# Mutating a minibinder against E. coli YfdX

The target, *Escherichia coli* protein YfdX: ADNAPVAAQQQTQQVQQTQKTAAAAERISEQGLYAMRDVQVARLALFHGDPEKAKELTNEASALLSDDSTEWAKFAKPGKKTNLNDDQYIVINASVGISESYVATPEKEAAIKIANEKMAKGDKKGAMEELRLAGVGVMENQYLMPLKQTRNALADAQKLLDKKQYYEANLALKGAEDGIIVDSEALFVN

The starting binder, 84 residues long: SEIEKLVYKLEIDILLEKNSPQVIKVIENMLAKIKEIVEKDPSKKEEAKELLDEVEKIADRHPESPAAEEIKRRIESFKKELGI

Predicted complex (target, then binder):
């Protein structure tokens, strides 16, 4: 268990957050995205009684995540800890949405219209400032995969599939899917 | 709606910046929704064209992204299909 002093952990986390808001956006790993699609389809294959297809897809997913030529660190989300030491969360997908607290008002609708006009002129910064001043929260949602943890789950699934233990393999694959987390941040950070 | 247009443009810009292949799926969803709207109400064609032109300009700001060229191809094909 982690017994680091709370103050040291809070200071480290705050520095990482500051560095994150000043850093270039993390890149999204295509290999991670496709590996997790393979996991999803492999589970469907097991459900439909096609364990050879499930094995094929699980092997492909494992190969994608174990590619030694990939510079995985460039996809990493700093400041997030998995259940494993020396592991990292890899960004595999992202989306943009409006804050769950958004409530339409005439003032906010007017601000959104102005923001769209500024976007049309190529003024992204002005558009985002207009939204910020009006209290319209725009969020980036990042989907994070724990790289080492997921590799381990896939290796377990491969062994279980080789032993024809399909129920247990499906649970290992479910464990890989359940490892994905979503990290939501406001887009207005400059 | 205005908020939907804003979200599409921001999402496409961000996904292109991140070099994400997921941006192609976002484009597919956007085009499908535009088609539905224009088929139900043809008077919306000019608004659709304006949005598509803006998205093409966003793609032009990311010339290093392979997805940007594919986005432009899909938009131009879609404009031809809809007569815009």
């Amino acid at each position: 268990a982690d017994n680091a002093p709370v103050a040291a952990q809070q200071q480290t986390q705050q520095v990482q957050q500051t560095q994150k808001t000043a850093a270039a956006a993390e890149r999204i790993s295509e290999q991670g995205l496709y590996a997790m699609r393979d996991v999803q389809v492999a589970r469907l294959a097991l459900f439909h009684g096609d364990p050879e297809k499930a094995k094929e897809l699980t092997n492909e997913a494992s190969a994608l995540l174990s590619d030694d030529s990939t510079e995985w660190a460039k996809f990493a989300k700093p400041g997030k800890k998995t259940n494993l030491n020396d592991d990292q969360y890899i960004v595999i997908n992202a989306s943009v949405g409006i804050s769950e607290s958004y409530v339409a008002t005439p003032e906010k609708e007017a601000a959104i219209k102005i923001a769209n006009e500024k976007m049309a002129k190529g003024d992204k910064k002005g558009a985002m400032e207009e939204l910020r001043l009006a209290g319209v929260g725009v969020m980036e949602n990042q989907y994070l995969m724990p790289l080492k943890q997921t590799r381990n789950a896939l290796a377990d699934a491969q062994k279980l599939l080789d032993k024809k233990q399909y129920y247990e393999a499906n649970l290992a694959l479910k464990g890989a899917e359940d490892g994905i987390i979503v990290d939501s941040e406001a887009l207005f950070v400059n | 709606s205005e908020i939907e247009k804003l979200v599409y443009k921001l999402e496409i810009d961000i996904l292109l910046e991140k070099n994400s292949p997921q941006v192609i799926k976002v484009i597919e969803n956007m085009l499908a929704k535009i088609k539905e709207i224009v088929e139900k109400d043809p008077s919306k064609k000019e608004e659709a064209k304006e949005l598509l032109d803006e998205v093409e300009k966003i793609a032009d700001r990311h010339p290093e992204s392979p997805a940007a060229e594919e986005i432009k191809r899909r938009i131009e094909s879609f404009k031809k299909e809809l007569g815009i």

The binder's first helix lies between a target strand (Ala94 to Ile98) and a target helix bearing Ile112, Asn116 and Met119, ending beside the target loop around Ile28. Its second and third helices touch the site's edges. All structures and outcomes here are computed predictions, not laboratory measurements.

## Trial 1: Ile7, Gln11, Gly18, Gln57

The binder takes isoleucine in place of Val7, glutamine in place of Glu11 and Lys57, and glycine in place of Lys18. Computed binding holds level, so the start remains the running best. Gly18 loses a salt bridge to target Glu140 but gains a backbone hydrogen bond with target Ile28, possibly an even trade.

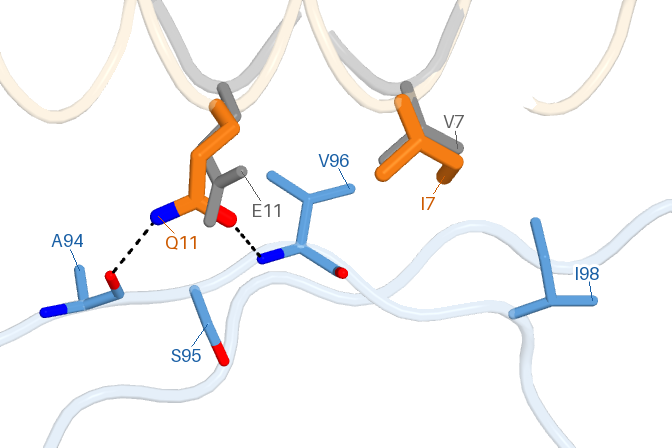
Gln11 and Ile7 by target Ala94, Val96 and Ile98, with old side chains gray, new ones orange and target residues blue. Throughout, dashed lines are the polar contacts of just the one model drawn; the discussion ignores those that don't recur across predictions.

## Trial 2: Ile2, Leu9, Pro18, Gly21

Isoleucine in place of Glu2, leucine of Lys9, proline of Lys18 and glycine of Pro21 make a far poorer predicted binder. Side-chain hydrogen bonds to target Asn116 disappear, as does the salt bridge to target Glu140. Proline, lacking an amide hydrogen, may also strain the helix end.

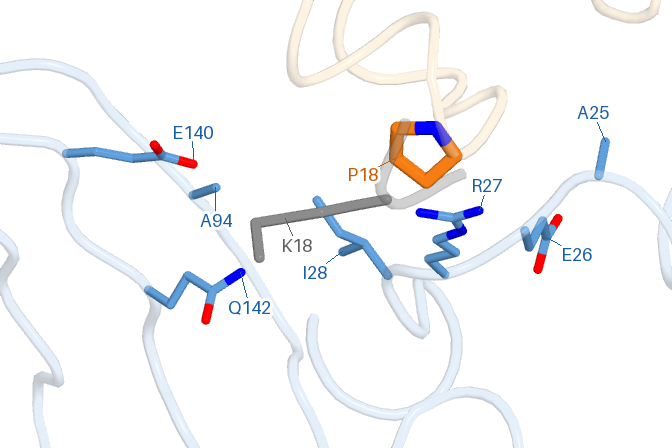
Pro18 by target Glu26, Arg27 and Ile28.

## Trial 3: Ile7, Gly18, Phe51, Gln61

With isoleucine in place of Val7, glycine of Lys18, phenylalanine of Leu51 and glutamine of Arg61, the modelled interface improves. All four carry forward. Arg61 only grazed the target, whereas Gln61 hydrogen-bonds to the backbone of target Met119 and Ala120, plausibly anchoring the third helix. Gly18 again bonds to target Ile28, and Phe51 makes no lasting contact. No mutation can claim sole credit.

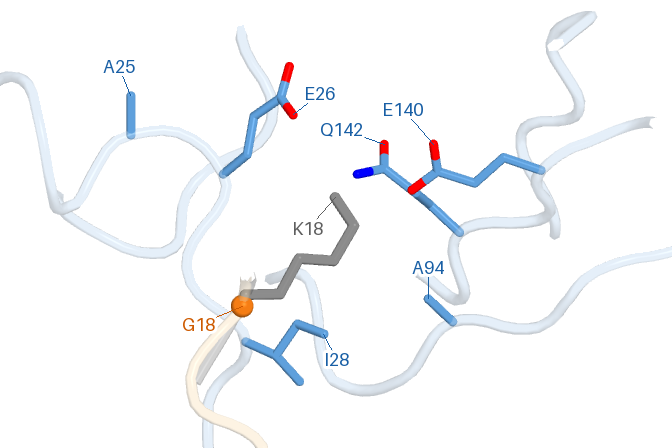
Gly18 by target Glu26, Ile28 and Glu140.

## Trial 4: Leu9, Val14, Met22, Gln57

Leucine in place of Lys9, valine of Ile14, methionine of Gln22 and glutamine of Lys57 have a neutral predicted effect and are not kept. Gln57 settles against target Ala120, but Leu9 and Met22 give up hydrogen bonds to target Asn116 and Arg37, respectively.

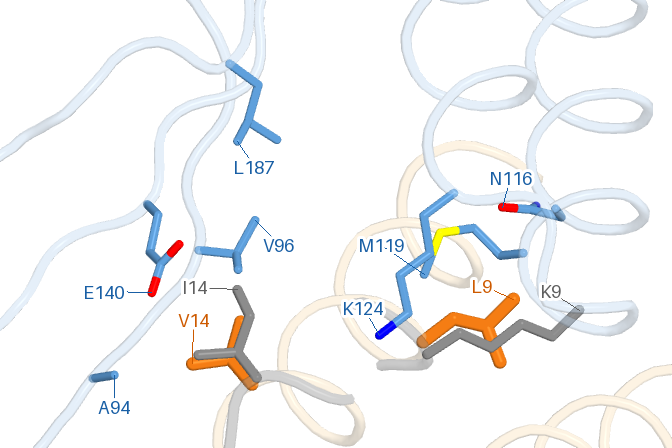
Val14 and Leu9 by target Glu140 and Asn116.

## Trial 5: Leu9, Gln11, Val14, Gln57

With leucine in place of Lys9, valine of Ile14, and glutamine of both Glu11 and Lys57, computed binding goes up. This becomes the running best. Gln11 hydrogen-bonds to the backbone of target Ala94 as well as Val96: an amide both donates and accepts, which suits an exposed strand. Relative to trial 4, the advantage could come from adding Gln11, keeping Gln22, or both.

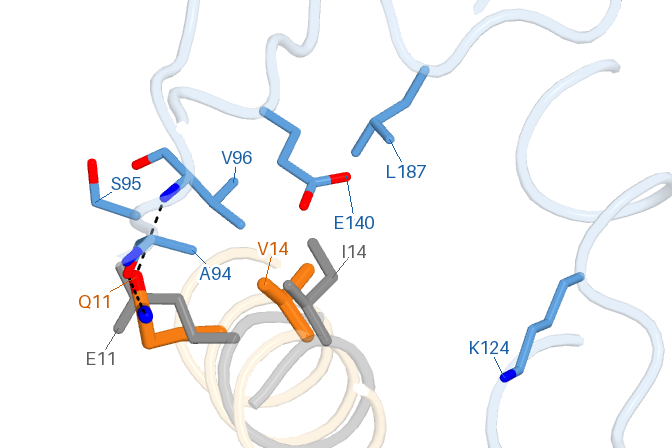
Gln11 and Val14 by target Ala94, Val96 and Glu140.

## Trial 6: Asn5, Asn6, Gly15, Ser61

Asparagine goes in place of Lys5 and Leu6, glycine of Leu15 and serine of Gln61. The modelled interface deteriorates sharply, leaving no reliable placement. Leu6 had nestled against target Ile112 and Leu131, so losing that hydrophobic contact may contribute.

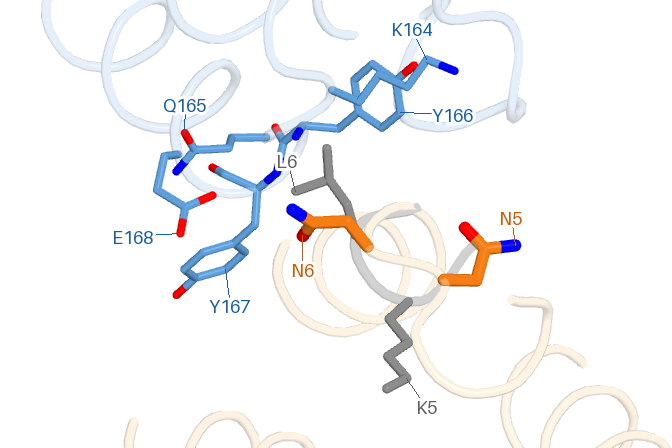
Asn6 and Asn5 with target Lys164 to Glu168, the old binder overlaid on the new pose.

## Trial 7: Thr6, Ile11, Asp19, Asn54

Threonine in place of Leu6, isoleucine of Gln11, aspartate of Asn19 and asparagine of Glu54 leave computed binding about the same, and the running best stands. Thr6 still touches target Leu131 and hydrogen-bonds to target Asn116. Ile11 rests on the target strand, perhaps offsetting its lost hydrogen bonds.

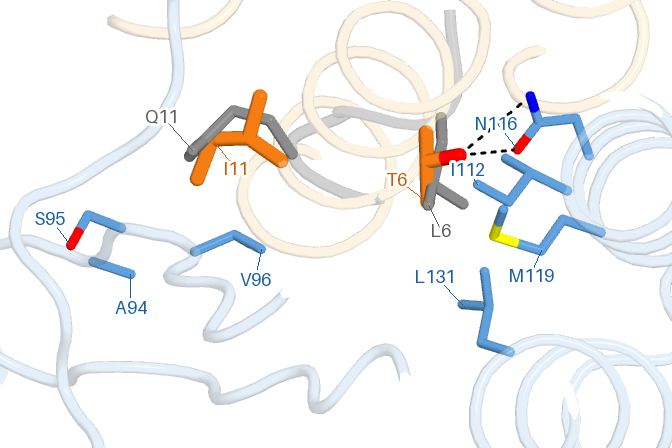
Thr6 and Ile11 by target Asn116, Leu131 and Val96.

## Trial 8: Asn2, Met22

With asparagine in place of Glu2 and methionine in place of Gln22, the predicted effect is negative. Asn2 adds hydrogen bonds to target Glu109, while Met22 keeps contact with target Leu33 but drops the bond to target Arg37. That polar loss is a plausible cause.

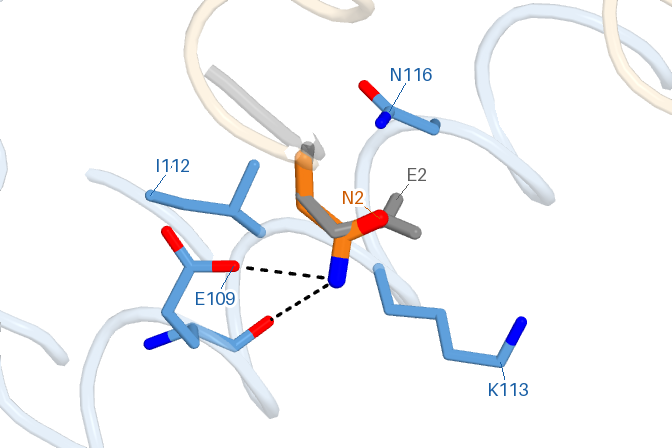
Asn2 by target Glu109, Ile112 and Asn116.

## Trial 9: Ala11, Lys18, Arg54, Phe58

Alanine in place of Gln11, lysine of Gly18, arginine of Glu54 and phenylalanine of Ile58 are computed to be strongly unfavorable. Salt bridges form with target Glu140 and Glu117, but apparently cannot make up for lost hydrogen bonds to the target backbone at Ile28, Ala94, Val96 and Met119.

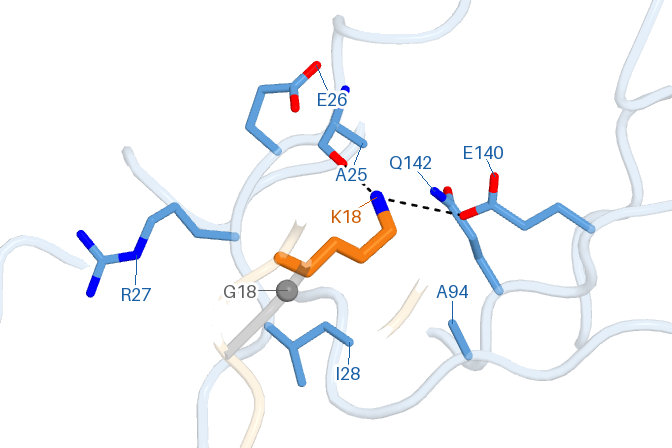
Lys18 by target Ala25, Ile28 and Glu140.

## Trial 10: Leu5, Ile11, Pro18, Lys57

With leucine in place of Lys5, isoleucine of Gln11, proline of Gly18 and lysine of Gln57, computed binding goes down steeply. The binder's position becomes uncertain. Ile11 was tolerated in trial 7, so suspicion falls more on the others, especially proline where Gly18 bonded to target Ile28.

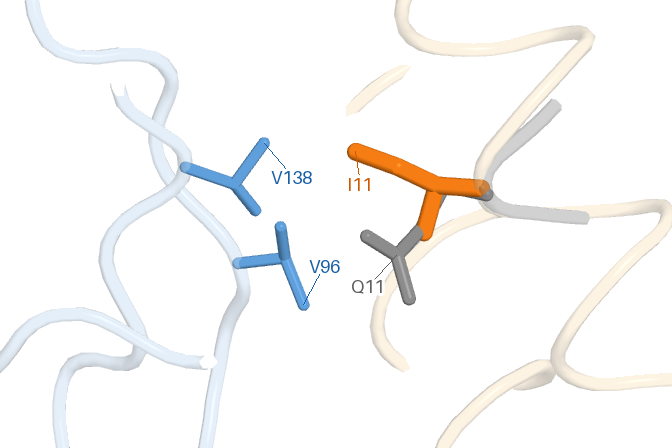
Ile11 with target Val96 and Val138, the old binder overlaid on the new pose.

## Trial 11: Ser11, Pro18, Asn22, Glu61

Serine in place of Gln11, proline of Gly18, asparagine of Gln22 and glutamate of Gln61 give a much poorer predicted binder. It shifts to contact the target's N-terminal stretch, with Glu61 now bonding to target Gln9. Disturbing several backbone anchors together probably frees it to move.

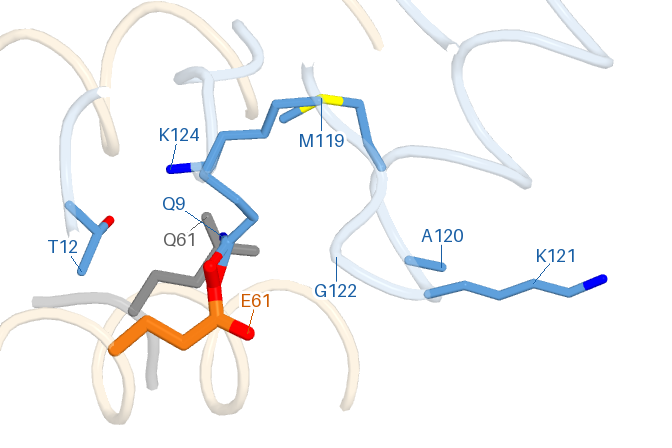
Glu61 with target Gln9, Thr12, Met119 and Ala120.

## Trial 12: Arg19, Arg35

Arginine in place of both Asn19 and Lys35 has a slightly positive predicted effect, and both join the running best. Arg19 lies against target Arg27, as Asn19 did, despite now sharing its charge. Arg35 has no stable target contact. The contacts do not explain this small gain.

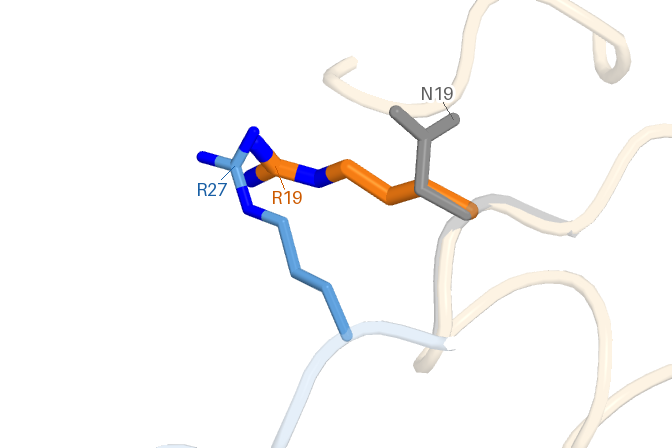
Arg19 by target Arg27.

## Trial 13: Leu5, Tyr13, Trp14, Trp15

With leucine in place of Lys5, tyrosine of Asp13, and tryptophan of both Val14 and Leu15, the modelled interface deteriorates badly. No dependable arrangement emerges. Tyrosine cannot keep Asp13's salt bridge to target Lys124, and three adjacent aromatics may crowd the site.

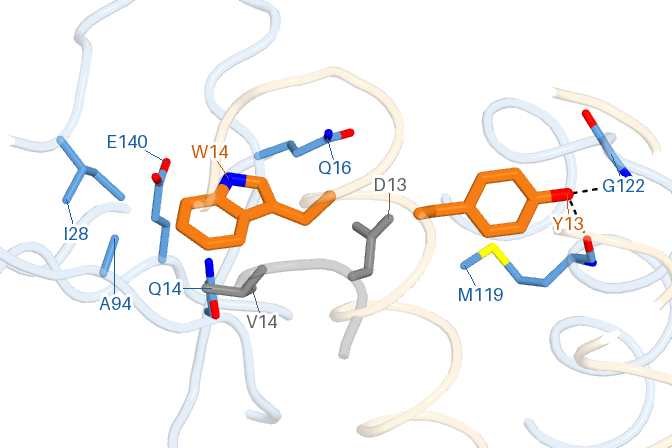
Tyr13 and Trp14 with target Ile28, Met119 and Glu140.

## Trial 14: Tyr6, Ile15, Val58, Met61

Tyrosine goes in place of Leu6, isoleucine of Leu15, valine of Ile58 and methionine of Gln61. The predicted effect is strongly negative, and the pose is unresolved. Tyrosine may be too large beside target Ile112 and Leu131, while methionine cannot reproduce Gln61's hydrogen bonds.

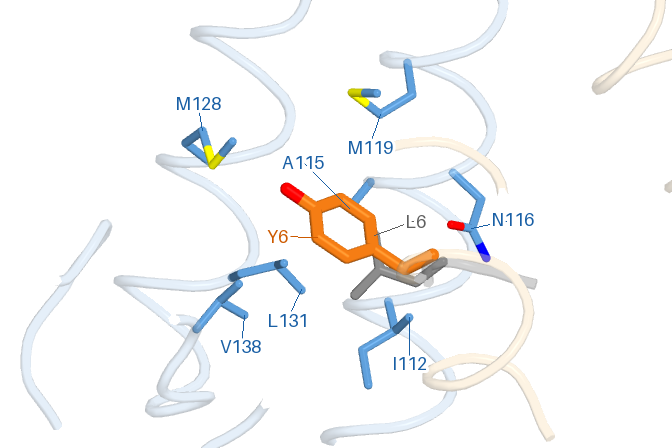
Tyr6 with target Ile112, Ala115 and Leu131.

## Trial 15: Asn2, Val34

Asparagine in place of Glu2 and valine in place of Ile34 scarcely change computed binding, and neither is kept. Asn2 adds bonds to target Glu109, while Val34 sits off the interface. This points toward Met22 as the liability in trial 8.

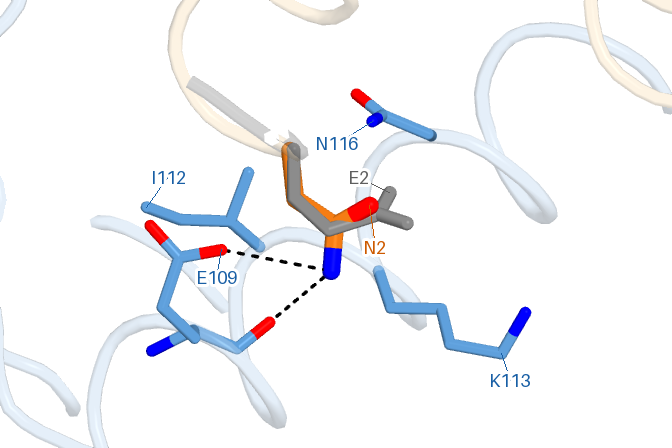
Asn2 by target Glu109 and Lys113.

## Trial 16: Asn2, Val27

Asparagine in place of Glu2, now with valine in place of Ile27, is computed to be neutral, leaving the running best unchanged. Val27 makes no persistent target contact, and Asn2's extra bonds to target Glu109 again seem to add little.

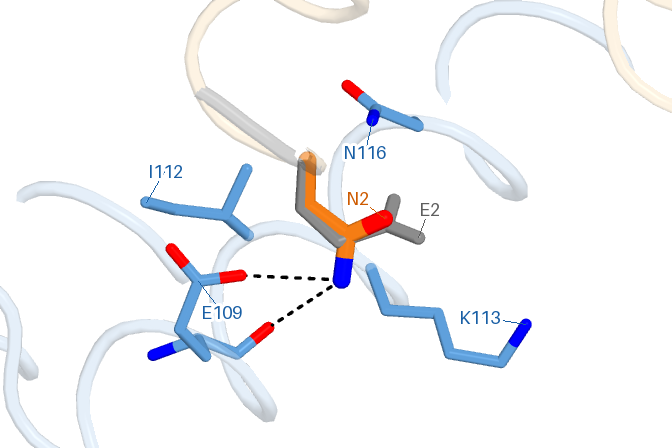
Asn2 by target Glu109, Ile112 and Asn116.

## Trial 17: Phe13, Leu27, Lys57, Glu61

With phenylalanine in place of Asp13, leucine of Ile27, lysine of Gln57 and glutamate of Gln61, computed binding goes down sharply. Phe13 meets target Phe188, and Glu61 takes over the salt bridge to target Lys124 while losing glutamine's backbone bonds. Binder Glu2 also loses contacts, suggesting the disturbance spreads along the first helix.

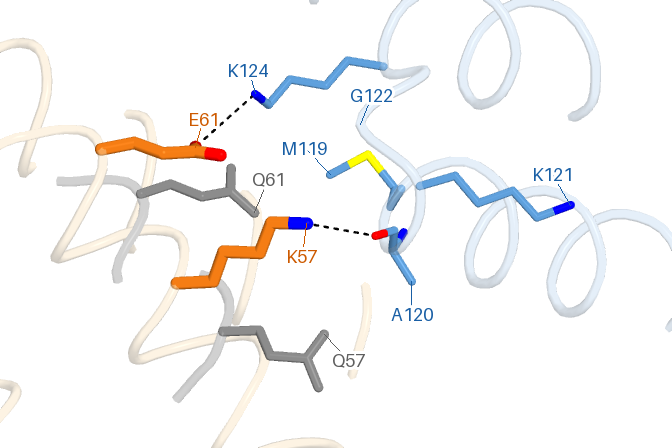
Glu61 and Lys57 by target Ala120 and Lys124.

## Trial 18: Ile11, Pro18, Lys54, Lys57

Isoleucine in place of Gln11, proline of Gly18, and lysine of both Glu54 and Gln57 yield a far poorer predicted binder, with no trustworthy placement. Proline is again suspect, and the added lysines may repel target Lys121 and Lys124.

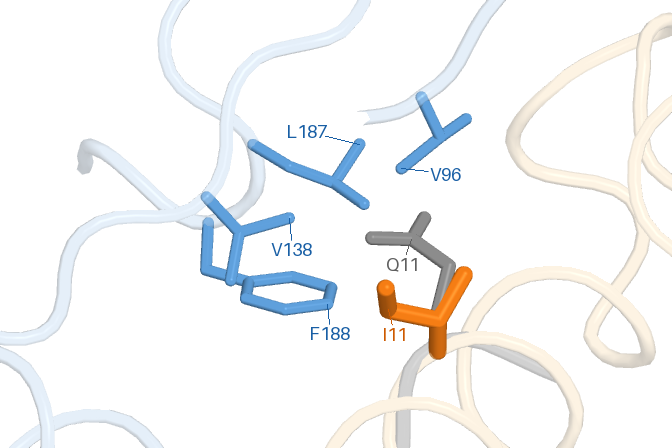
Ile11 with target Val96, Val138 and Leu187, the old binder overlaid on the new pose.

## What YfdX wants from a binder

The overall best, from trial 12, is a far better predicted binder than the start: SEIEKLIYLLQIDVLLEGRSPQVIKVIENMLAKIREIVEKDPSKKEEAKEFLDEVEQIADQHPESPAAEEIKRRIESFKKELGI

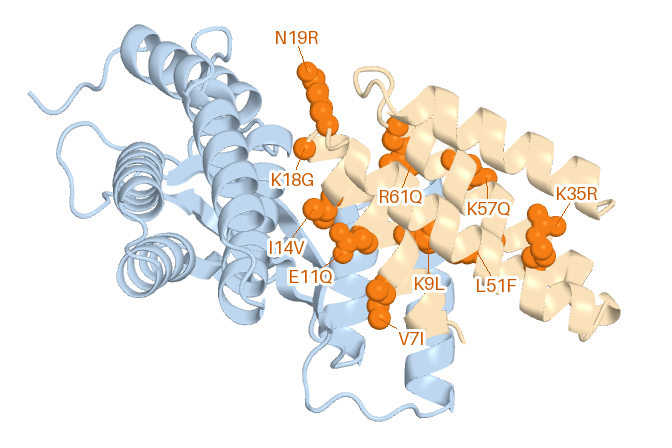
The final complex, with the target pale blue, the binder pale orange and mutated side chains as orange spheres.

The predictions favor an aliphatic face on the first helix: binder Ile3, Leu6, Ile7 and Leu10 cover target Val96, Ile98, Ile112, Met119 and Leu131. Around it, they favor hydrogen bonds to the target backbone from Gln11, Gly18 and Gln61, although isoleucine can serve at 11. An acidic Asp13 facing target Lys124 and a polar Gln22 also appear worth keeping, while position 2 accepts glutamate or asparagine.

They disfavor proline at 18, aromatics at 6 and 13 to 15, and replacing Gln61. Those mutations always arrive with others, so each warning is an inference from combinations.